# Substitutions in an antibody Fv against a Streptomyces helix-turn-helix regulator

The target is a helix-turn-helix transcriptional regulator from Streptomyces: MEPRRNHDPASVRRKRIEAGLKQKELAFRVGISTPHMSSIEHGRVSPSPPVLLRLAAALGCEVPDLMPPHEAVSA

The starting Fv, numbered sequentially along each chain, is: VH: QVELVQSGAEVKKPGESLKISCKGSGYTDIFDQAGWVRQAPGKGLEWMGEIETDDDDIEYSPSFQGQVTISADKSISTAYLQWSSLKASDTAMYYCARESDGPVGYGYWGQGTLVTVSS VL: DIALTQPASVSGSPGQSITISCTGTSSDIGDYNIVSWYQQHPGKAPKLMIYEVNKRPSGVSNRFSGSKSGNTASLTISGLQAEDEADYYCSSPIDSPTTLVFGGGTKLTVL

This is the structural model for those sequences.
């Protein structure tokens, strides 16, 4: 089984582009290297909970906005 | 291990064009960043610019804007530094560099490409 | 050519501690906690010794330490050894996090 990611890579990239930030600018605000930011956006690594929190703050959104979509409740 | 391997030394005349390369291997097969640093003979390091390949986002130092072209071909994990018309003052060692995954700073460096431009 | 200001040379004897300064402005070192230090031996590529002001990459001796106060960063090398003889460069973002500048370099001589 593949390890679960605690974020949605596509949502992170979309929020960054919507905020008008280059990867290096977001990486700077979060305190990580640009290759690390790229790895997060491609789903190669999971951000740690502190990094995820700083991502949300830097992007002007909430942590759930960067997490995998809530699945519909099955009946 | 991460390696950045640069193209070989070049001897050129003023006015000629040149394109030098930097190929990543190992962990840099995930090709996402390449910076270029110039060092004229006997002089210090000068940051020229950097490309982020996810968005094809290129930043140039103001001193080098319009003087060189930075590009990359992600399919072969290779970055390029290119001049359309070399000058004698372009004689220098050119390094490519990349940050490590985590530390903010250039943790990986190529071996350098010596470019000599003389009449 | 914008460069951070470093002394041209510093010298010390084996076993001593030495400090190399790197002075900029509020637009670079003053604004950013992303000061790096690089060591370069003759004919070799630079090697990252300190990142983010005071952190060491894996494999770098704890004899190397960094600090910053105002617009000045410092690299301290304790227990000086012959192999430490090299050129040392600082770097920082300037004006924006996406634009970097290097210092002019310091030649360290071990006597």

All structures and binding outcomes here are computed predictions, and none comes from an experiment.

## 1. VL T98Y

VL T98Y, in CDR-L3, is predicted to weaken binding relative to the starting Fv, which remains the current lead. The threonine rests against target Lys24, and the tyrosine does the same without finding another partner. Next door, VL Pro97 loses its contact with target Phe28, so accommodating the larger ring may shift the loop.

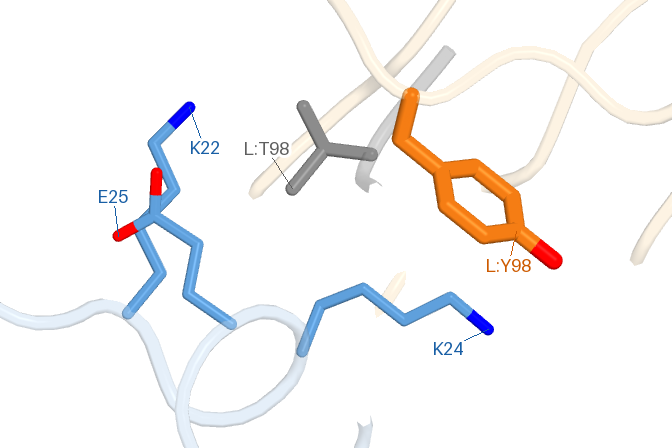
VL T98Y beside target Lys22, Lys24 and Glu25, with the old side chain in gray, the new one in orange and target residues in blue. These views use one predicted model apiece and draw its polar contacts as dashes; only those that persist from model to model count as bonds in the text.

## 2. VH D32Y, E59R and R98Y

Together, VH D32Y, E59R and R98Y score far below the current lead. VH Asp32 in CDR-H1 normally touches target Pro35 and Ser38 and forms a salt bridge with target Arg44. VH Arg98 in CDR-H3 meets the same proline, while VH Glu59 has no consistent partner. The mutant cannot be placed reliably on the target, so crowding by the tyrosines around that proline is only a guess.

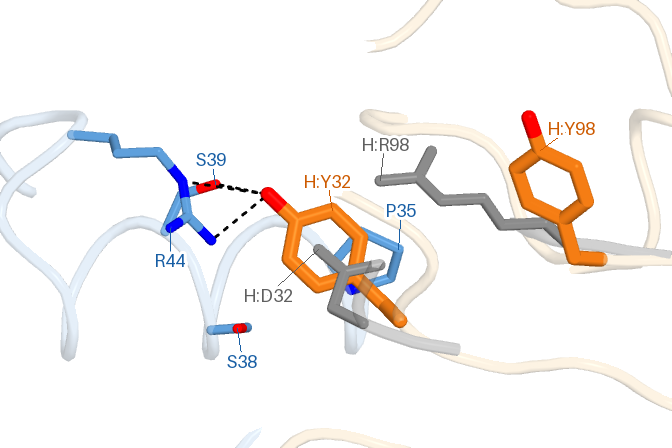
VH D32Y and R98Y with target Pro35, Ser38, Ser39 and Arg44.

## 3. VH D54Q, E99I and G102S

Predicted binding is greatly reduced by VH D54Q, E99I and G102S. In the current lead, VH Asp54 in CDR-H2 hydrogen-bonds to target Gln23, Ser38 and His42. In CDR-H3, VH Glu99 lies against target Ser33 and Pro35, and VH Gly102 bonds backbone to backbone with that serine. The substitutions put both loops' contacts at risk, but without a dependable model of the complex the loss cannot be traced.

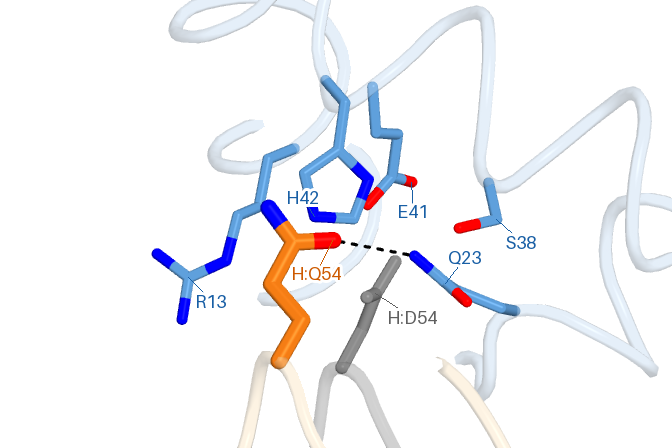
VH D54Q among target Arg13, Gln23, Ser38, Glu41 and His42.

## 4. VH E52Y

VH E52Y alone is expected to reduce affinity sharply. This CDR-H2 glutamate sits against target Lys24 and Thr34, and the tyrosine mutant has no convincing binding geometry. A flexible, acidic side chain plausibly suits the space beside the lysine better than a bulky, neutral ring.

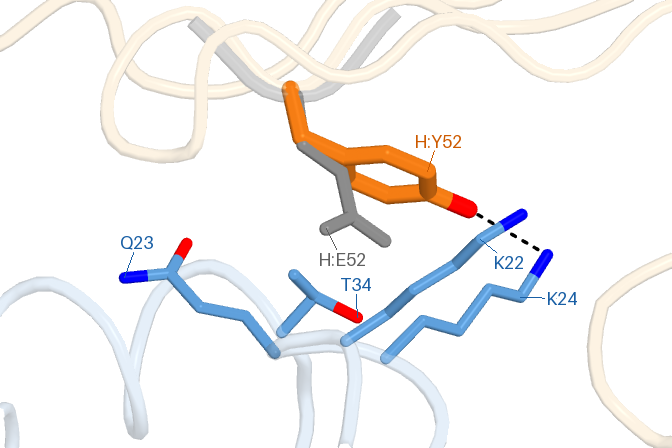
VH E52Y with target Lys22, Gln23, Lys24 and Thr34.

## 5. VH D54S and V104Y

The mutant carrying VH D54S and V104Y scores below the current lead. Serine keeps the aspartate's hydrogen bond to target Ser38 but drops those to target Gln23 and His42. VH Val104 touches target Ile32, whereas its tyrosine replacement meets target Lys24.

CDR-H3 appears to resettle: VH Glu99 gains a salt bridge with target Lys24 and VH Pro103 reaches target Phe28, while VH Ser100 and Gly102 lose their backbone bonds to target Ser33. The new contacts seem not to repay the lost hydrogen bonds.

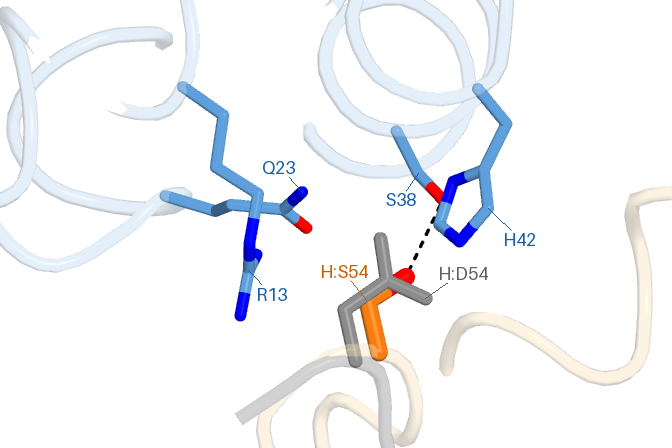
VH D54S with target Arg13, Gln23, Ser38 and His42.

## 6. VH Q33I, D54T and G102H

Combining VH Q33I, D54T and G102H is predicted to weaken binding. The substitutions remove a CDR-H1 glutamine that touches target Pro35, the hydrogen-bonding carboxylate of VH Asp54, and the glycine beside target Ser33. Histidine could hinder the close backbone approach that glycine allows, but the modelled complex is too uncertain to confirm this.

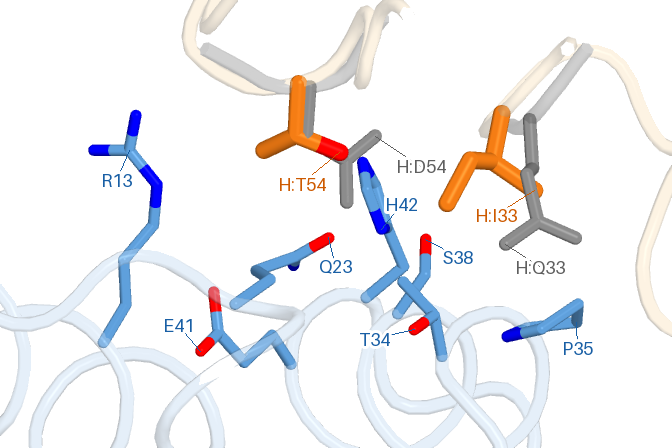
VH D54T and Q33I near target Gln23, Thr34, Pro35, Ser38 and His42.

## 7. VH D54S and D57Q

With VH D54S and D57Q, predicted binding is reduced. VH Ser54 only grazes the aspartate's former partners and target Arg13. VH Gln57 stays against target Lys22 but, being neutral, gives up the salt bridge. Elsewhere, VH Asp55 comes close to the like charge of target Glu41, and VH Gly102 loses its bond to the target Ser33 backbone. Stripping carboxylates from CDR-H2 probably loosens its fit to this polar, largely basic patch.

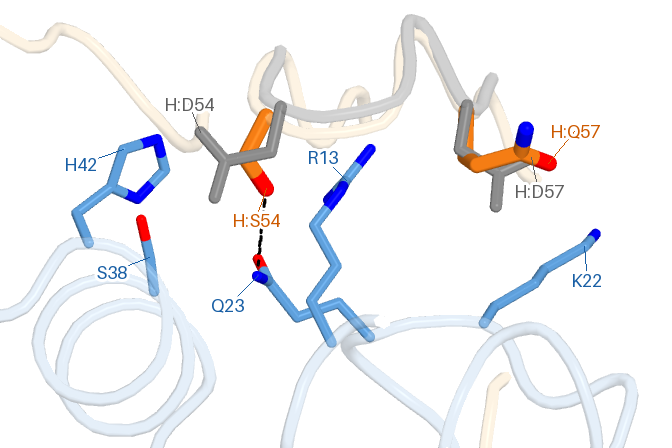
VH D54S and D57Q with target Arg13, Lys22, Gln23, Ser38 and His42.

## 8. VH R98I

On its own, VH R98I is expected to reduce affinity. The long arginine at the base of CDR-H3 reaches target Pro35, whereas isoleucine makes no lasting contact. VH Val104 picks up target Ser33, but VH Glu99 loses that residue and VH Gly102 no longer bonds to its backbone. VH Glu52 also leaves target Thr34. These scattered changes suggest that the arginine helps position the surrounding loops.

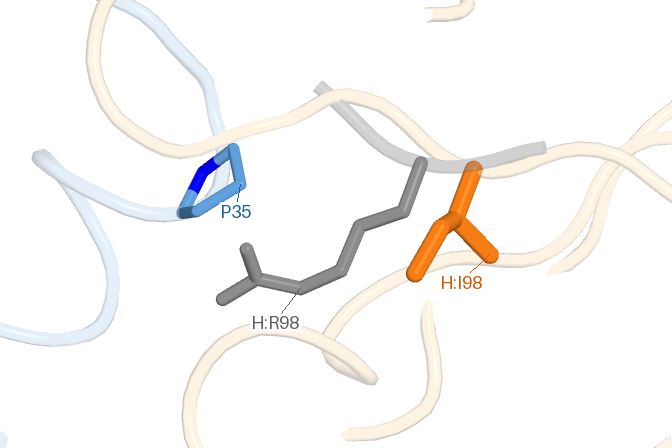
VH R98I beside target Pro35.

## 9. VH R98V

VH R98V also scores below the current lead, which is still the starting Fv. Valine fails to hold target Pro35, and VH Glu99 again comes off target Ser33, although VH Asp101 and Val104 gain contacts there. VH Glu52 trades target Lys24 and Thr34 for target Gln23. Shorter, beta-branched side chains seem to be poor substitutes for this arginine, whether through reach, shape or charge.

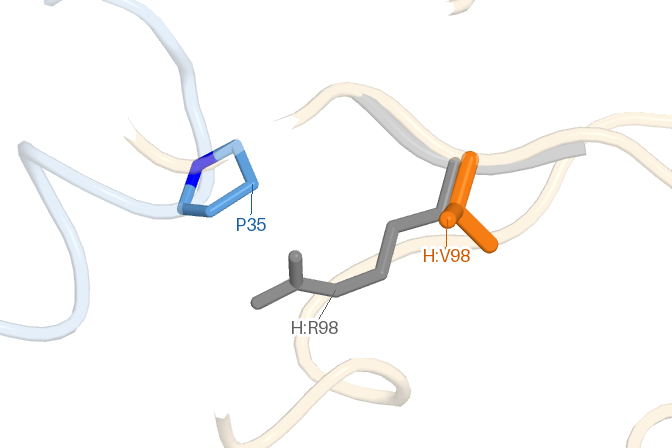
VH R98V beside target Pro35.

## 10. VH I30V and D32N with VL T98Y

VH I30V and D32N together with VL T98Y are predicted to strengthen binding, and this mutant becomes the current lead. VH Val30 keeps the contact with target Arg44. VH Asn32 stays against target Pro35 and Ser38 but lacks the aspartate's salt bridge. VL Tyr98 now spans target Lys24 and Phe28.

The VH Ile58 backbone gains a hydrogen bond to target Lys22, while VH Asp57 loses its salt bridge there and VH Gly102 its bond to the target Ser33 backbone. Since VL T98Y alone scores below the start, the CDR-H1 substitutions may help directly or may let the ring settle differently.

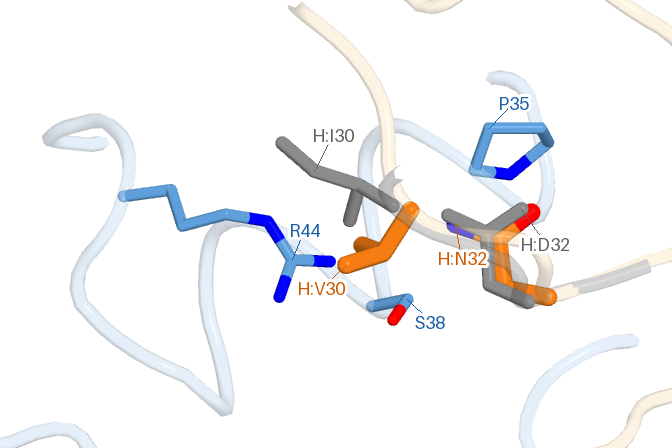
VH D32N and I30V with target Pro35, Ser38 and Arg44.

## 11. VH D101E

Predicted binding is improved by VH D101E, which is carried into the current lead. Both acids, in CDR-H3, touch target Pro35, hydrogen-bond to target Ser39 and bond through their backbone to target Ser33. The contacts therefore do not explain the gain, though the extra methylene may allow a more relaxed geometry.

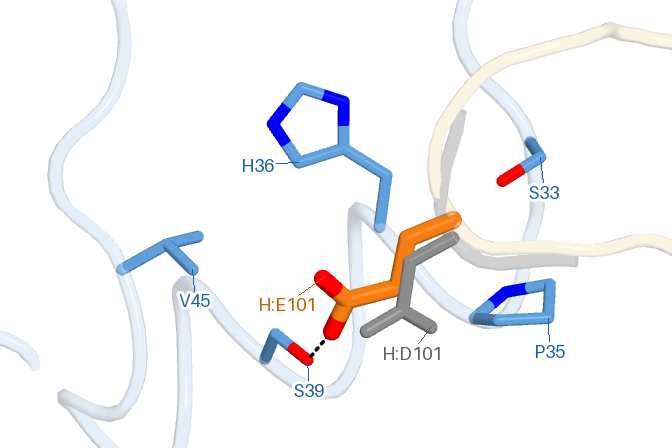
VH D101E with target Ser33, Pro35, His36, Ser39 and Val45.

## 12. VH D54G with VL I34L

Pairing VH D54G with VL I34L is expected to reduce affinity, so neither is kept. Glycine abandons the bonds to target Gln23, Ser38 and His42, and VH Asn32 loses a hydrogen bond to the same serine. In CDR-L1, leucine retains target Phe28 and adds target Gly31, while VL Tyr98 gains a hydrogen bond to target Lys24. The missing aspartate probably outweighs these additions.

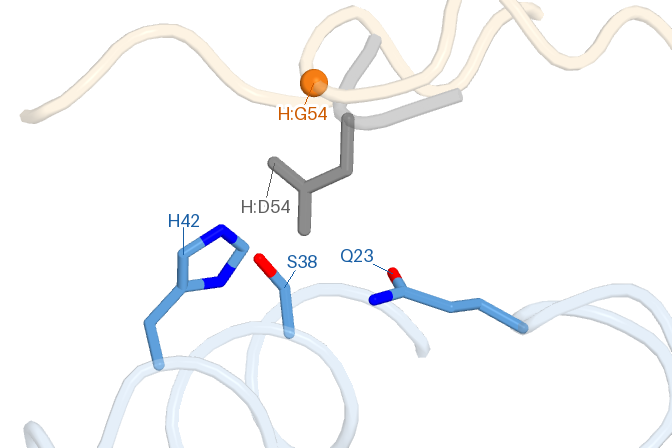
VH D54G with target Gln23, Ser38 and His42.

## 13. VH P103I with VL N33K and I34Y

VH P103I with VL N33K and I34Y leaves predicted binding essentially unchanged, and the current lead stands. VH position 103 only brushes target Ser33 with either side chain, and VL position 33 finds no steady partner. VL Tyr34 covers target Gly31 as well as Phe28, and VL Asp95 gains a salt bridge with target Arg29, but VL Tyr32 comes off the phenylalanine. Gains and losses may simply cancel.

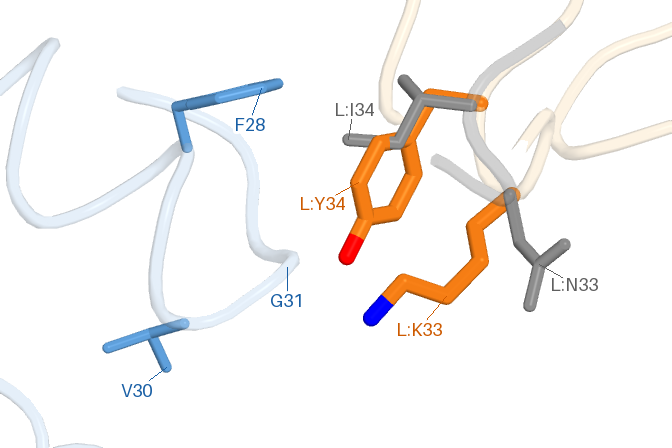
VL I34Y and N33K with target Phe28, Val30 and Gly31.

## 14. VH R98W with VL I34V and D95W

The combination of VH R98W with VL I34V and D95W scores below the current lead and is dropped. VL Val34 still touches target Phe28, and VL Trp95 extends the aspartate's contact with that ring to target Lys24 and Glu25. However, VH Trp98 loses even the arginine's light touch on target Pro35. VH Gln33 moves from that proline to target Thr34, and VH Asn32 loses its hydrogen bond to target Ser38. The disturbance in VH may cost more than the broader VL contact returns.

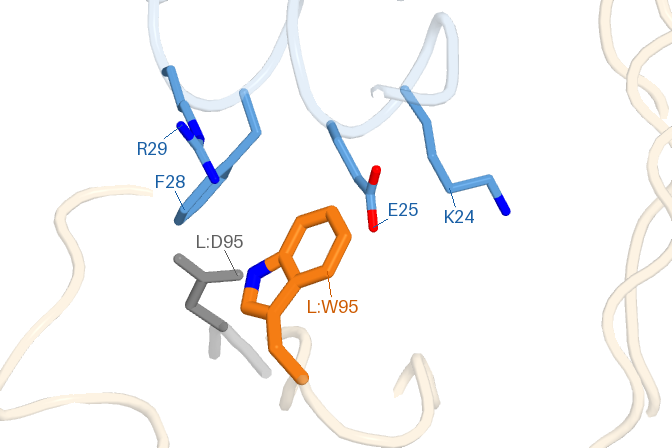
VL D95W with target Lys24, Glu25, Phe28 and Arg29.

## 15. VL I34Y and D95S

VL I34Y with D95S is expected to enhance affinity, and both join the current lead. Where isoleucine simply touches target Phe28, VL Tyr34 also hydrogen-bonds to its backbone and reaches target Gly31. VL Ser95 keeps the aspartate's contact with the ring. Backbone bonding to target Ser33 passes from VH Glu101 to Gly102, and VH Ile58 loses its bond to target Lys22.

The same tyrosine accompanies no net gain in mutant 13. A small, neutral residue at VL 95 may help it settle, but neither substitution is tested alone.

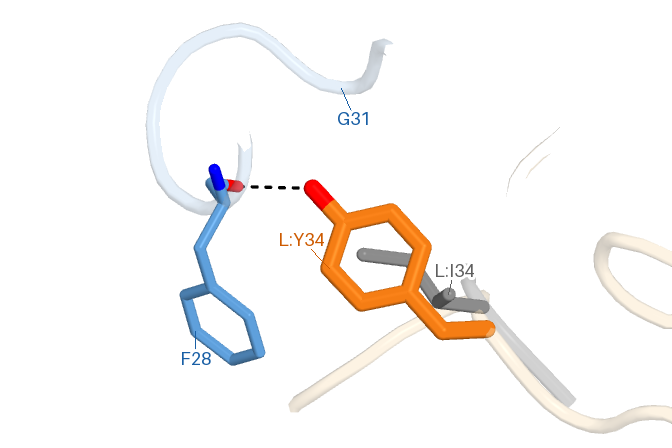
VL I34Y with target Phe28 and Gly31.

## The resulting design

The best design overall is mutant 15, which scores far above the start in predicted binding: VH: QVELVQSGAEVKKPGESLKISCKGSGYTDVFNQAGWVRQAPGKGLEWMGEIETDDDDIEYSPSFQGQVTISADKSISTAYLQWSSLKASDTAMYYCARESEGPVGYGYWGQGTLVTVSS VL: DIALTQPASVSGSPGQSITISCTGTSSDIGDYNYVSWYQQHPGKAPKLMIYEVNKRPSGVSNRFSGSKSGNTASLTISGLQAEDEADYYCSSPISSPYTLVFGGGTKLTVL

It carries VH I30V, D32N and D101E, with VL I34Y, D95S and T98Y.

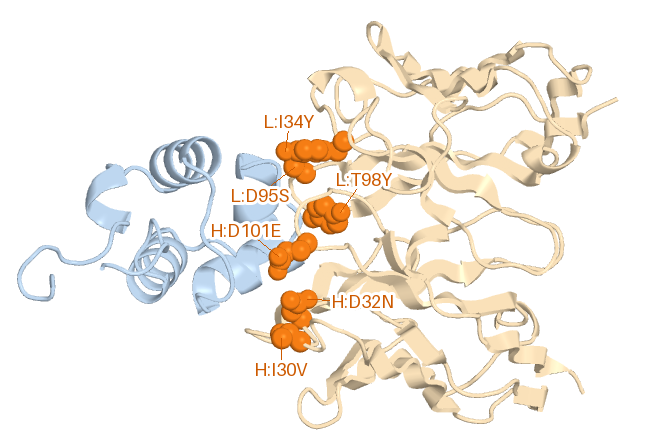
The whole final complex, with the target in pale blue, the Fv in pale orange and side chains that differ from the start as orange spheres.

## What this target wants from a binder

The predictions favor an acidic CDR-H2. VH Glu50 pairs with target Lys24, VH Asp55 with target Arg13 and Arg16, and VH Glu59 with target Lys22. VH Glu52 fits against target Gln23 and Thr34, and VH Asp54 hydrogen-bonds to target Gln23, Ser38 and His42. Every mutant replacing VH Asp54 is predicted to bind less well, although each has other substitutions too.

Around target Ser33 and Pro35, they favor a close-fitting CDR-H3. VH Ser100 and Gly102 supply backbone hydrogen bonds, VH Arg98 meets the proline, and VH Glu99 and Glu101 reach target Lys24 and Ser39 respectively. In CDR-H1, VH Val30 and Asn32 work in combination with VL Tyr98, even without a salt bridge to target Arg44.

Around target Phe28, they favor tyrosines at VL 32, 34 and 98 with a small serine at VL 95, though the added rings score better only in particular combinations.

The predictions argue against an aromatic ring like tyrosine at VH 52, against removing the carboxylate at VH 54, and against branched or aromatic replacements for VH Arg98. Extra contact elsewhere does not appear to compensate for disturbing these positions.